# Editing a nanobody against bacterial ribosomal protein uS8

The starting design is a 123-residue nanobody that sets its CDR2, CDR3 and part of its framework against bacterial small ribosomal subunit protein uS8. All structures and outcomes here are computed predictions, not experimental measurements.

Target: MANHDPISDMLTRIRNASEKRHESTKVPASRMSRSIAKVLQQEGFIAEISEQGEGVRTELVLGLKYSGKHRQPTIRSMQRVSKPGLRIYKNTRGLPKVLGGLGVAIISTSKGVMSDRDARKQGVGGEVLCYVY

Starting design: QVQLVESGGGLVQAGGSLRLSCAASGRTSSINTMGWFRQAPGKERESVAAIILSDGNAHYADSVKGRFTISRDNSKNTVYLQMNSLKPEDTAVYYCAAQAPFAFGTPEEFDYWGQGTQVTVSS

Co-folded model of the target and the binder:
């Protein structure tokens, strides 16, 4: 493979598990995956975050959310924006607003990984990792 | 061009219900997403709800979850906003908006806007 993208792999695992209506999904634990998962939880897209396993085999277990009598997934779409071959950076004023603010863009900033809303509040820009809605 | 026309606004008592409609006309095959925004006096316009027209996937602001429902009728190129359990803070001009597709289906900006319909909720 020319490029390795653990973020894209994480997003794919979450999307697939949501489509199948699983209660949870597992992703390899890393500094980045923990940070992304935390933003997803803070924004209400996932429920609990827990860890299992040891050492380099540690995994995050992400609780998935559904609503209504048809159990519609709370996460309907996750799109990788910045890629290893093409990184996308925005200053504070250029930060994207997903579905007019109903979704979220996850931004990697000098002050940590956060939502576009939090990045605007703190006056920082950064790398646009993904859209979630 | 796409034109959006809202209807169904009005005055209602707190706890009541209203149903807004937004009919799209023109080049409607060029839109991917429709949604509702609102603007109260002295406040910034905020998103309320959005629906992806191809699959009916709906999204809501936290302030309206459980009270408002967005739905679509593709045969009429129309979306609806059912507003239940209305509160005085829901008082605003409600705007319909629509998004054209992007290469990746990225839901960033709304390209088309209606004229707005007033919703007033009295206490």
């Amino acid at each position: 493979m020319a490029n390795h993208d653990p973020i894209s792999d994480m997003l794919t695992r979450i999307r697939n598990a949501s489509e199948k209506r699983h209660e949870s999904t597992k992703v390899p634990a890393s500094r980045m995956s923990r940070s992304i998962a935390k933003v997803l939880q803070q924004e209400g897209f996932i429920a609990e975050i827990s860890e299992q396993g040891e050492g380099v085999r540690t995994e995050l277990v992400l609780g998935l959310k559904y609503s209504g009598k048809h159990r519609q997934p709370t996460i309907r779409s996750m799109q990788r924006v910045s890629k290893p071959g093409l990184r996308i950076y925005k200053n504070t004023r250029g930060l994207p607003k997903v579905l007019g603010g109903l979704g979220v863009a996850i931004i990697s900033t000098s002050k940590g990984v956060m939502s576009d809303r939090d990045a605007r509040k703190q006056g920082v820009g950064g790398e646009v990792l993904c859209y979630v809605y | 061009q796409v034109q959006l026309v809202e209807s169904g606004g009005g005055l209602v008592q707190a706890g009541g219900s209203l149903r807004l409609s937004c009919a799209a006309s023109g080049r409607t095959s060029s839109i991917n997403t429709m949604g509702w925004f609102r603007q109260a006096p002295g406040k910034e316009r905020e998103s309320v709800a959005a629906i992806i027209l191809s699959d009916g996937n709906a999204h809501y602001a936290d302030s309206v979850k459980g009270r408002f429902t967005i739905s679509r009728d593709n045969s009429k190129n129309t979306v609806y906003l059912q507003m239940n359990s209305l509160k005085p803070e829901d008082t605003a001009v409600y705007y319909c908006a629509a998004q054209a597709p992007f290469a990746f289906g990225t839901p960033e900006e709304f390209d088309y806007w209606g004229q707005g319909t007033q919703v007033t909720v009295s206490s």

Numbering is sequential along each chain, not an antibody scheme. The binder's framework residues Phe37 and Ser47 rest on target Gly100, and Ser47 also reaches Leu102. In CDR2, Asn57 hydrogen-bonds to target Arg76, while His59 lies against target Arg76, Leu99, Leu102 and Tyr133. In CDR3, the Gly105 backbone hydrogen-bonds to target Gln79, and Thr106, Pro107 and Phe110 meet target Tyr131, Tyr133 and Leu99, respectively.

Each round edits the best binder so far, called the template.

## Round 1: I52E and N57Q

The predicted effect of I52E with N57Q is that binding gets much weaker. In the template, Ile52 grazes target Tyr133 and Asn57 bonds to target Arg76. The variant cannot be placed reliably, so the cost of the new charge cannot be separated from that of the longer amide. Both edits are dropped.

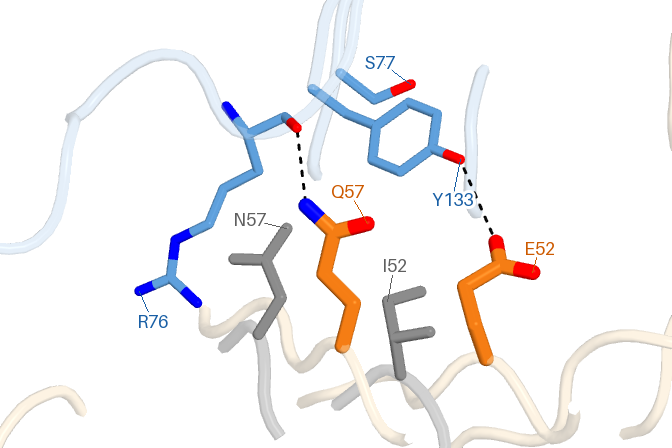
I52E and N57Q near target Arg76, Ser77 and Tyr133, with old side chains gray, new ones orange and target residues blue. These views use one predicted model apiece and draw its polar contacts as dashes; only those that persist from model to model count as bonds in the text.

## Round 2: T33V and T106N

With T33V and T106N, predicted binding goes down. Binder Thr33 lightly touches target Leu99, and Thr106 leans on target Tyr131. The more polar asparagine may suit that ring less well, but the variant has no dependable pose to confirm this. The template stands.

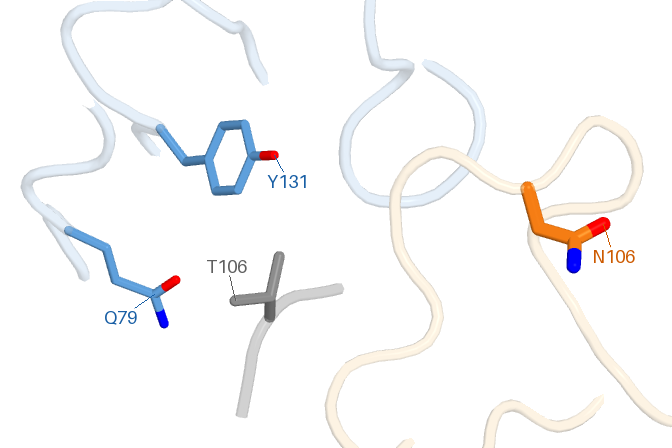
T106N overlaid on the template's pose, with target Gln79 and Tyr131.

## Round 3: H59W and E108D

With H59W and E108D in place, the target is predicted to be engaged better than by the template. Trp59 keeps histidine's target partners, Arg76, Leu99, Leu102 and Tyr133, and its larger ring plausibly covers them more fully. Asp108 brushes target Pro96, Lys97 and Tyr131, where Glu108 has no stable contact.

Target Arg76 trades its contacts with binder Asn57 for a hydrogen bond to the Ala58 backbone, and binder Phe110 gains target Gly100. Both edits carry forward, their shares unresolved.

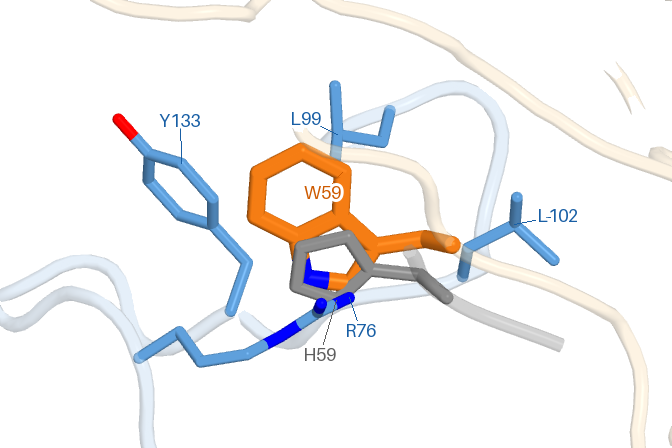
H59W among target Arg76, Leu99, Leu102 and Tyr133.

## Round 4: A50P and G105R

Here A50P and G105R lower predicted binding. Template Ala50 sits against target Leu99, and Gly105 just reaches target Gln79. Proline could distort the backbone and arginine could crowd the loop, but the variant's placement is too uncertain to tell. Neither is kept.

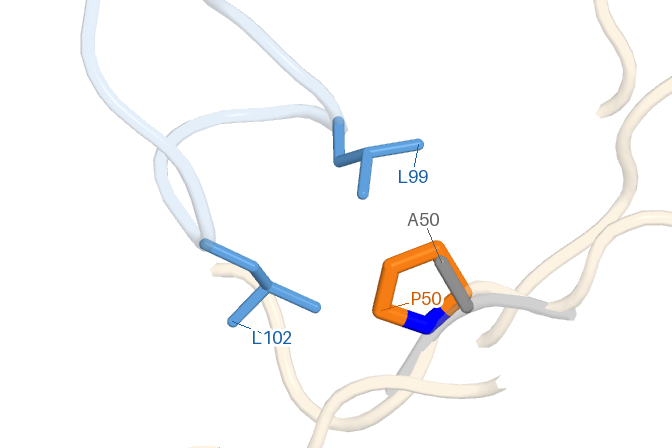
A50P overlaid on the template's pose, with target Leu99 and Leu102.

## Round 5: G105Q and F110Y

G105Q with F110Y vs. the template: much weaker in the prediction. Binder Phe110 covers target Leu99 and Gly100, a nonpolar spot where a hydroxyl may be unwelcome. Replacing Gly105, beside target Gln79, also restricts the binder's backbone. No trustworthy pose emerges to test either idea, and the template stays.

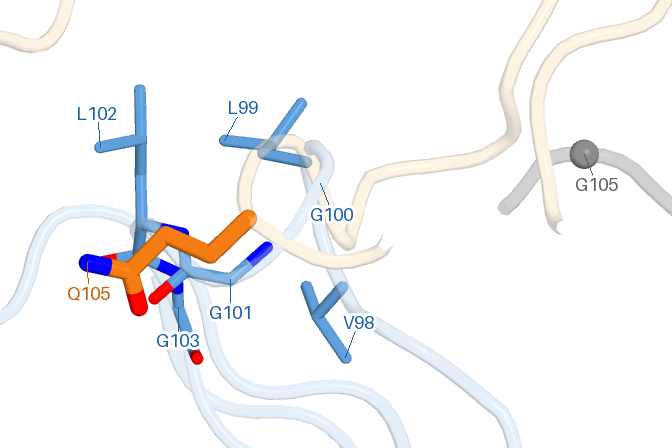
G105Q overlaid on the template's pose, with target residues Val98 through Gly103.

## Round 6: G105N and D108E

The expected effect of G105N with D108E is that binding gets much weaker. The template residues make only glancing contacts, Gly105 with target Gln79 and Asp108 with target Pro96, Lys97 and Tyr131. These do not explain so large a loss, and the variant has no reliable pose. Both edits are discarded.

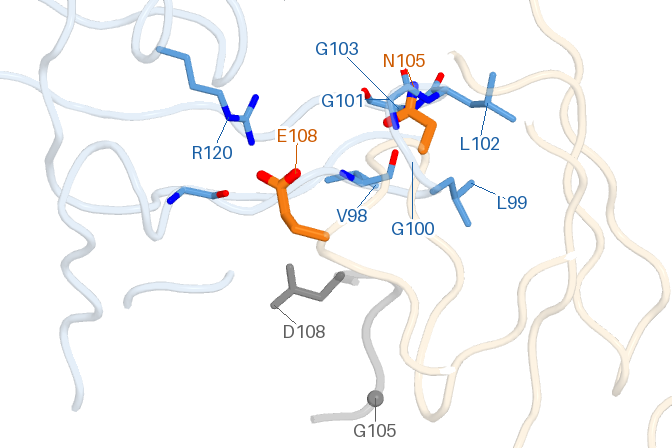
G105N and D108E overlaid on the template's pose, with target Leu95, Val98 through Gly103, and Arg120.

## Round 7: D108M

With D108M, modelled binding goes up. Where aspartate only skims the surface, methionine settles against target Val98 and Tyr131, suggesting that this patch rewards a nonpolar side chain.

The pose also shifts. Binder Phe104 gains target Arg80 and Lys83, while binder Ala50 and Pro107 ease off target Leu99, and Thr106 off target Tyr131. Met108 enters the template.

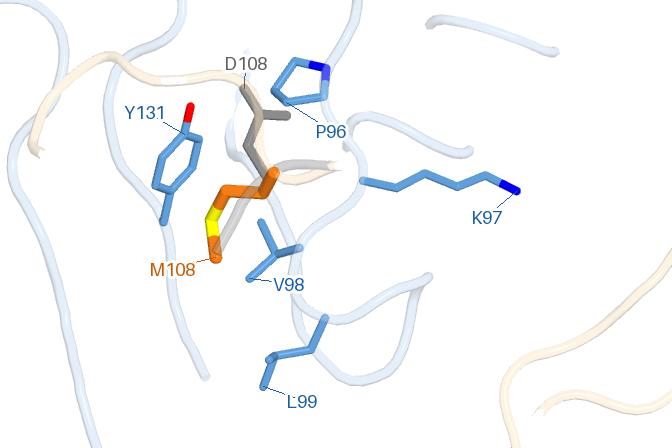
D108M beside target Pro96, Lys97, Val98, Leu99 and Tyr131.

## Round 8: F104Q and M108E

With F104Q and M108E in place, the target is predicted to be engaged about as well as by the template. Gln104 gives up phenylalanine's contacts with target Arg80 and Lys83. Glu108 exchanges methionine's packing for contact with target Pro96 and a hydrogen bond to Tyr131, which may offset the losses. The template is unchanged.

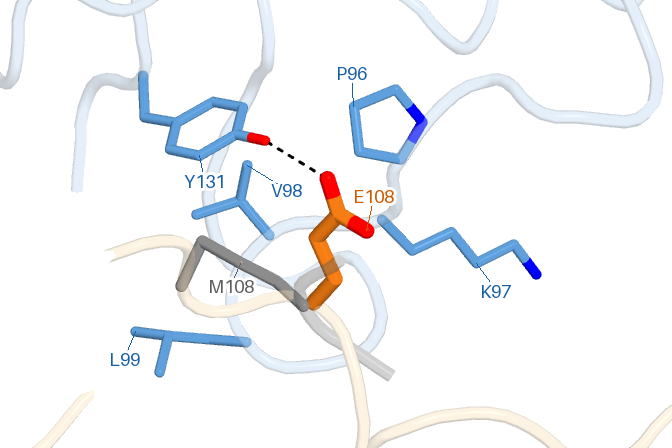
M108E beside target Pro96, Lys97, Val98, Leu99 and Tyr131.

## Round 9: T106A

Here T106A keeps predicted binding about steady. Threonine and alanine both just graze target Tyr131, so the hydroxyl appears dispensable. Binder Phe104 again leaves target Arg80 and Lys83 without evident cost, suggesting that those contacts matter little. The template keeps Thr106.

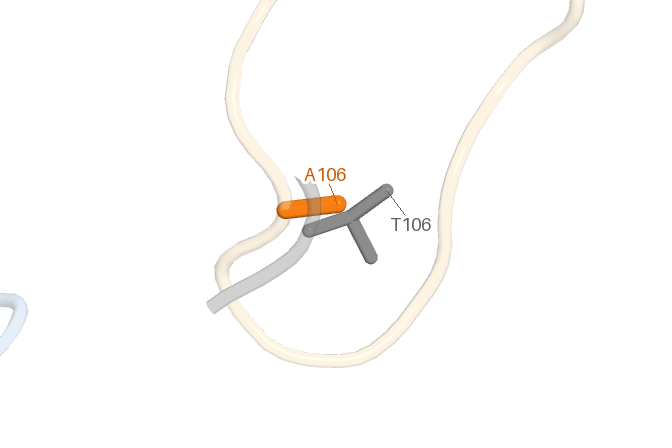
T106A, with no target residue close enough to be drawn.

## Round 10: N57I and W59H

N57I with W59H vs. the template: weaker, as modelled. In this template Asn57 once more hydrogen-bonds to target Arg76, which isoleucine can only lean on. His59 meets the same target residues as tryptophan with a smaller ring, and binder Phe104 loses target Arg80. The missing bond, the reduced coverage or both may be responsible. Neither edit stays.

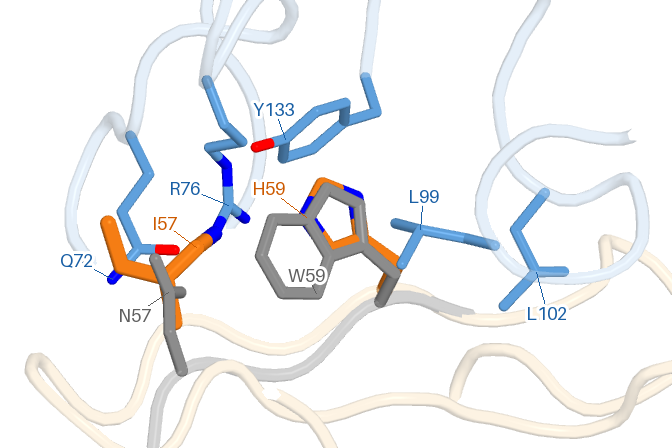
N57I and W59H with target Gln72, Arg76, Leu99, Leu102 and Tyr133.

## Round 11: F104W and M108V

The predicted effect of F104W with M108V is that binding gets stronger. Val108 keeps methionine's contact with target Tyr131 and swaps Val98 for Pro96. Trp104 leaves target Arg80 and Lys83 and finds no lasting partner. A compact, branched side chain may fit well at 108, although an indirect contribution from tryptophan remains possible. Both edits join the template.

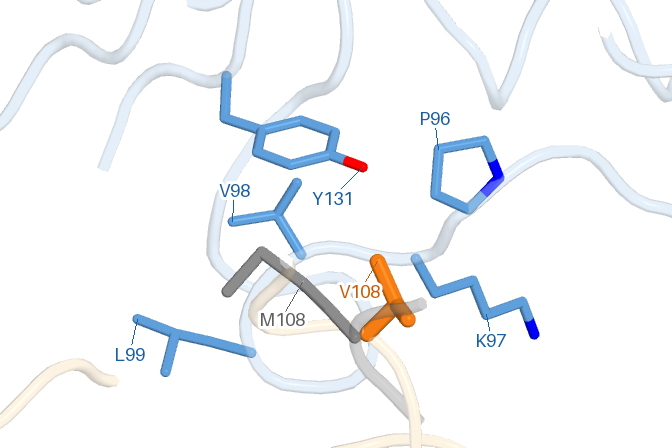
M108V beside target Pro96, Lys97, Val98, Leu99 and Tyr131.

## Round 12: A50L and T106L

With A50L and T106L, computed binding goes down. Both positions go from light contact to close packing: Leu50 on target Leu99 and Leu102, and Leu106 on target Val98, Leu99, Tyr131 and Tyr133. However, binder Val108 loses target Tyr131, and binder Phe110 loses target Leu99. The leucines seem to displace more useful contacts, and neither is adopted.

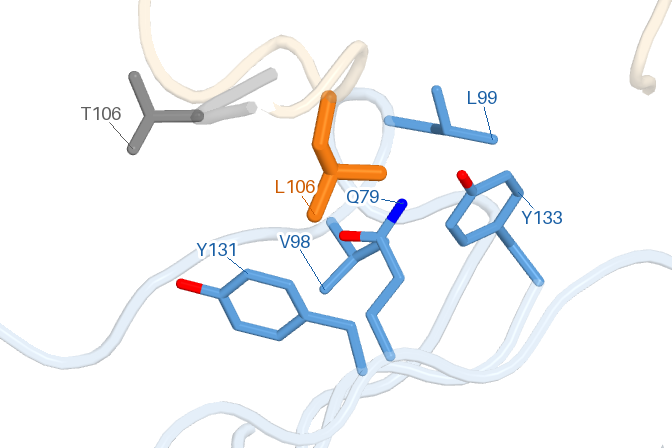
T106L with target Gln79, Val98, Leu99, Tyr131 and Tyr133, the old binder overlaid on the new pose.

## Round 13: V108D

With V108D in place, the target is predicted to be engaged far worse than by the template. Valine's packing against target Pro96 and Tyr131 gives way to faint contacts with those residues, Lys97 and Val98. A short carboxylate probably pays to shed water here and gains little in return. A new contact between binder Trp104 and target Gln79 does not compensate, so Val108 stays.

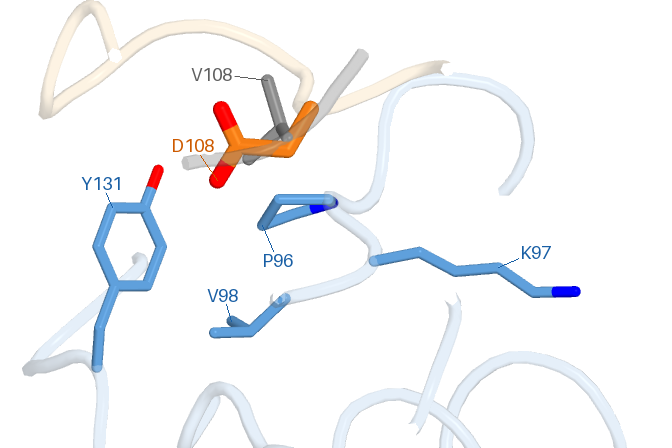
V108D beside target Pro96, Lys97, Val98 and Tyr131.

## Round 14: G105H and V108D

Here G105H and V108D sharply lower predicted binding. His105 loses glycine's light touch on target Gln79 and Tyr131, while Asp108 leaves target Pro96 and Tyr131 and only brushes Lys97. Aspartate alone causes a large predicted drop, so histidine's own effect is unclear. The template holds.

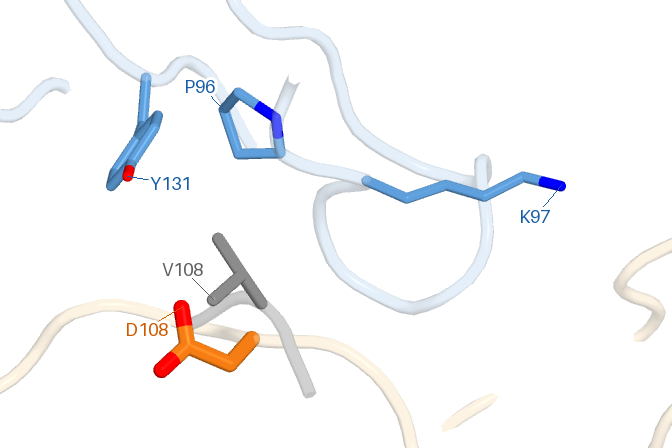
V108D beside target Pro96, Lys97 and Tyr131.

## Round 15: P101R and T106A

P101R with T106A vs. the template: stronger in the prediction. Ala106 rests on target Tyr131, which threonine only grazes, and binder Pro107 gains packing against target Leu99 and Tyr133. Neither proline nor arginine at binder position 101 holds a target contact.

T106A alone is neutral on an earlier template, so the gain may depend on Arg101 reshaping the loop or on the intervening edits. Both changes carry forward.

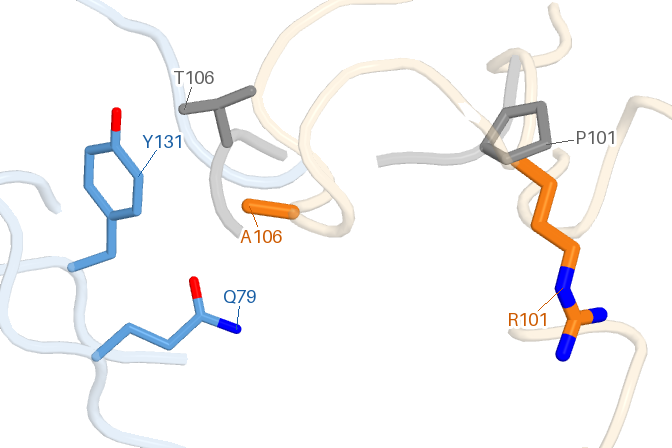
P101R and T106A with target Gln79 and Tyr131.

## Round 16: G105H and V108D

On the updated template, the expected effect of G105H with V108D is that binding gets much weaker. His105, like glycine, hardly reaches target Gln79. Asp108 keeps target Pro96 and hydrogen-bonds to Tyr131, but loses valine's packing on Val98 and Tyr131. Binder Asn57 also loses its bond to target Arg76. The new polar contact appears a poor exchange, and the pair is dropped.

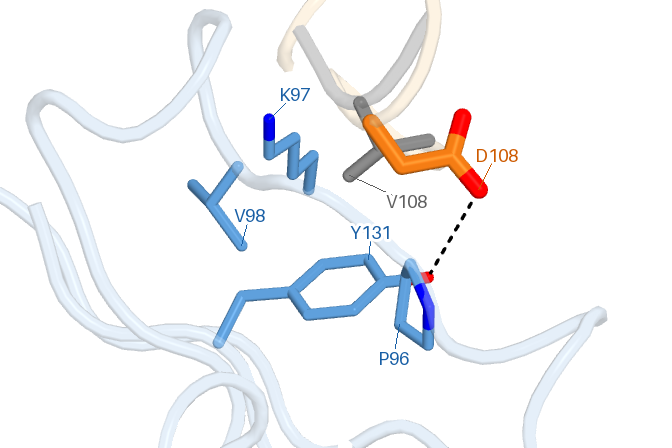
V108D with target Pro96, Lys97, Val98 and Tyr131.

## Round 17: T33S and P107G

With T33S and P107G, predicted binding goes down steeply. Template Pro107 lies against target Leu99 and Tyr133 and shares a backbone-to-backbone hydrogen bond with Leu99. Glycine retains only a faint touch on Leu99, and binder Ser33 loses threonine's slight contact there.

Binder Ala106 also comes off target Tyr131, and Val108 off target Pro96 and Val98. This suggests that proline's rigidity positions its neighbours, though the edit is not tested alone. The template stays.

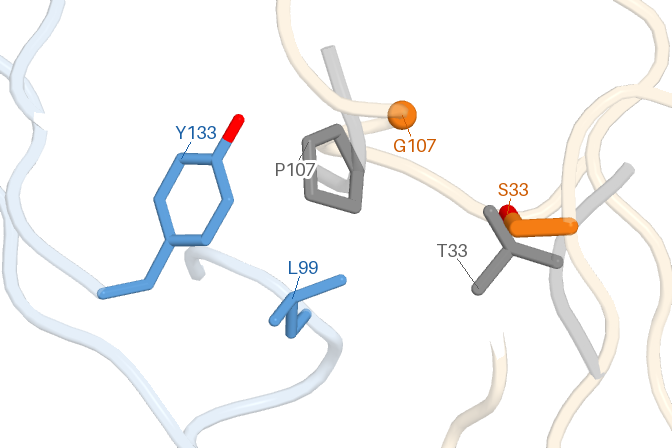
T33S and P107G with target Leu99 and Tyr133.

## Round 18: N57D and V108E

With N57D and V108E in place, the target is predicted to be engaged far worse than by the template. Asp57 turns the hydrogen bond with target Arg76 into a salt bridge. Glu108 touches and hydrogen-bonds to target Tyr131 but gives up Pro96 and Val98. Lost nonpolar packing may outweigh the polar gains, although glutamate is tolerated in round 8 and Asp57 may share the cost. Neither edit is kept.

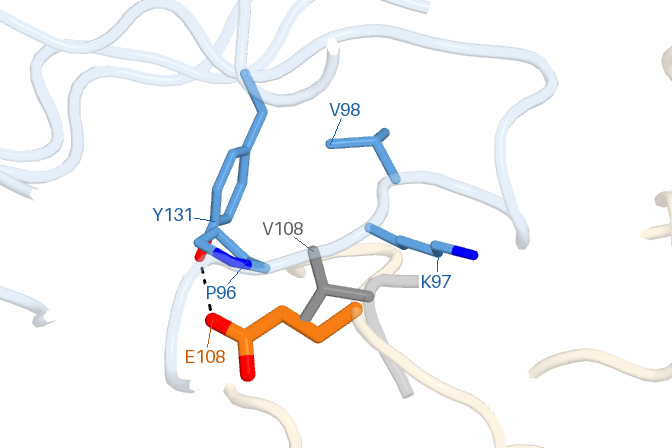
V108E beside target Pro96, Lys97, Val98 and Tyr131.

## The final design

The best design is the template from round 15, which differs from the start by H59W, P101R, F104W, T106A and E108V. It is predicted to bind far better than the starting design, with moderate confidence in the modelled interface.

Final design: QVQLVESGGGLVQAGGSLRLSCAASGRTSSINTMGWFRQAPGKERESVAAIILSDGNAWYADSVKGRFTISRDNSKNTVYLQMNSLKPEDTAVYYCAAQARFAWGAPVEFDYWGQGTQVTVSS

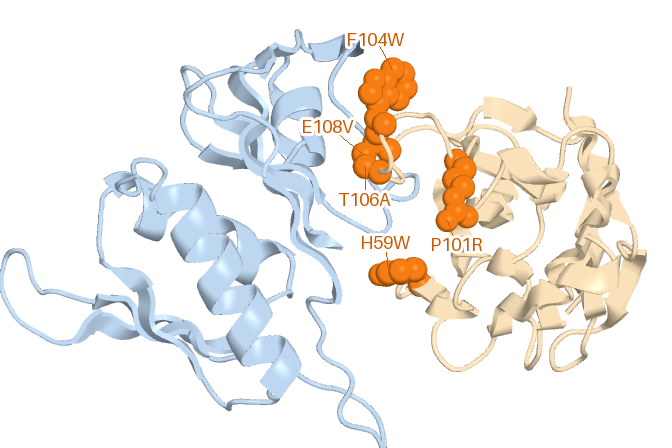
The whole final complex, with the target pale blue, the binder pale orange and side chains that differ from the start as orange spheres.

## What this target wants from a binder

The predictions favor well-fitted nonpolar contact with the target's loop from Pro96 to Leu102 and its strand residues Tyr131 and Tyr133. The clearest case is binder position 108, where methionine and valine each outperform aspartate in single-edit comparisons. Glutamate there gives mixed results.

Paired edits point to a large aromatic at binder position 59, spanning target Arg76, Leu99, Leu102 and Tyr133, and to a rigid proline at 107, with a small residue sufficient at 106. Binder Phe37, Ser47 and Phe110 complete the cover of the target loop, with Ser47 hydrogen-bonding to the Leu99 backbone. At the polar edge, binder Asn57 and the Ala58 backbone hydrogen-bond to target Arg76. Binder Arg101 and Trp104 have no clear direct role.

The predictions argue against aspartate at 108, glycine at 107, and added bulk at 50 and 106 together. They also favor keeping Gly105, since every variant that replaces it fares worse, though always alongside another edit. A new hydrogen bond, salt bridge or larger side chain is not expected to help when it costs the packing already in place.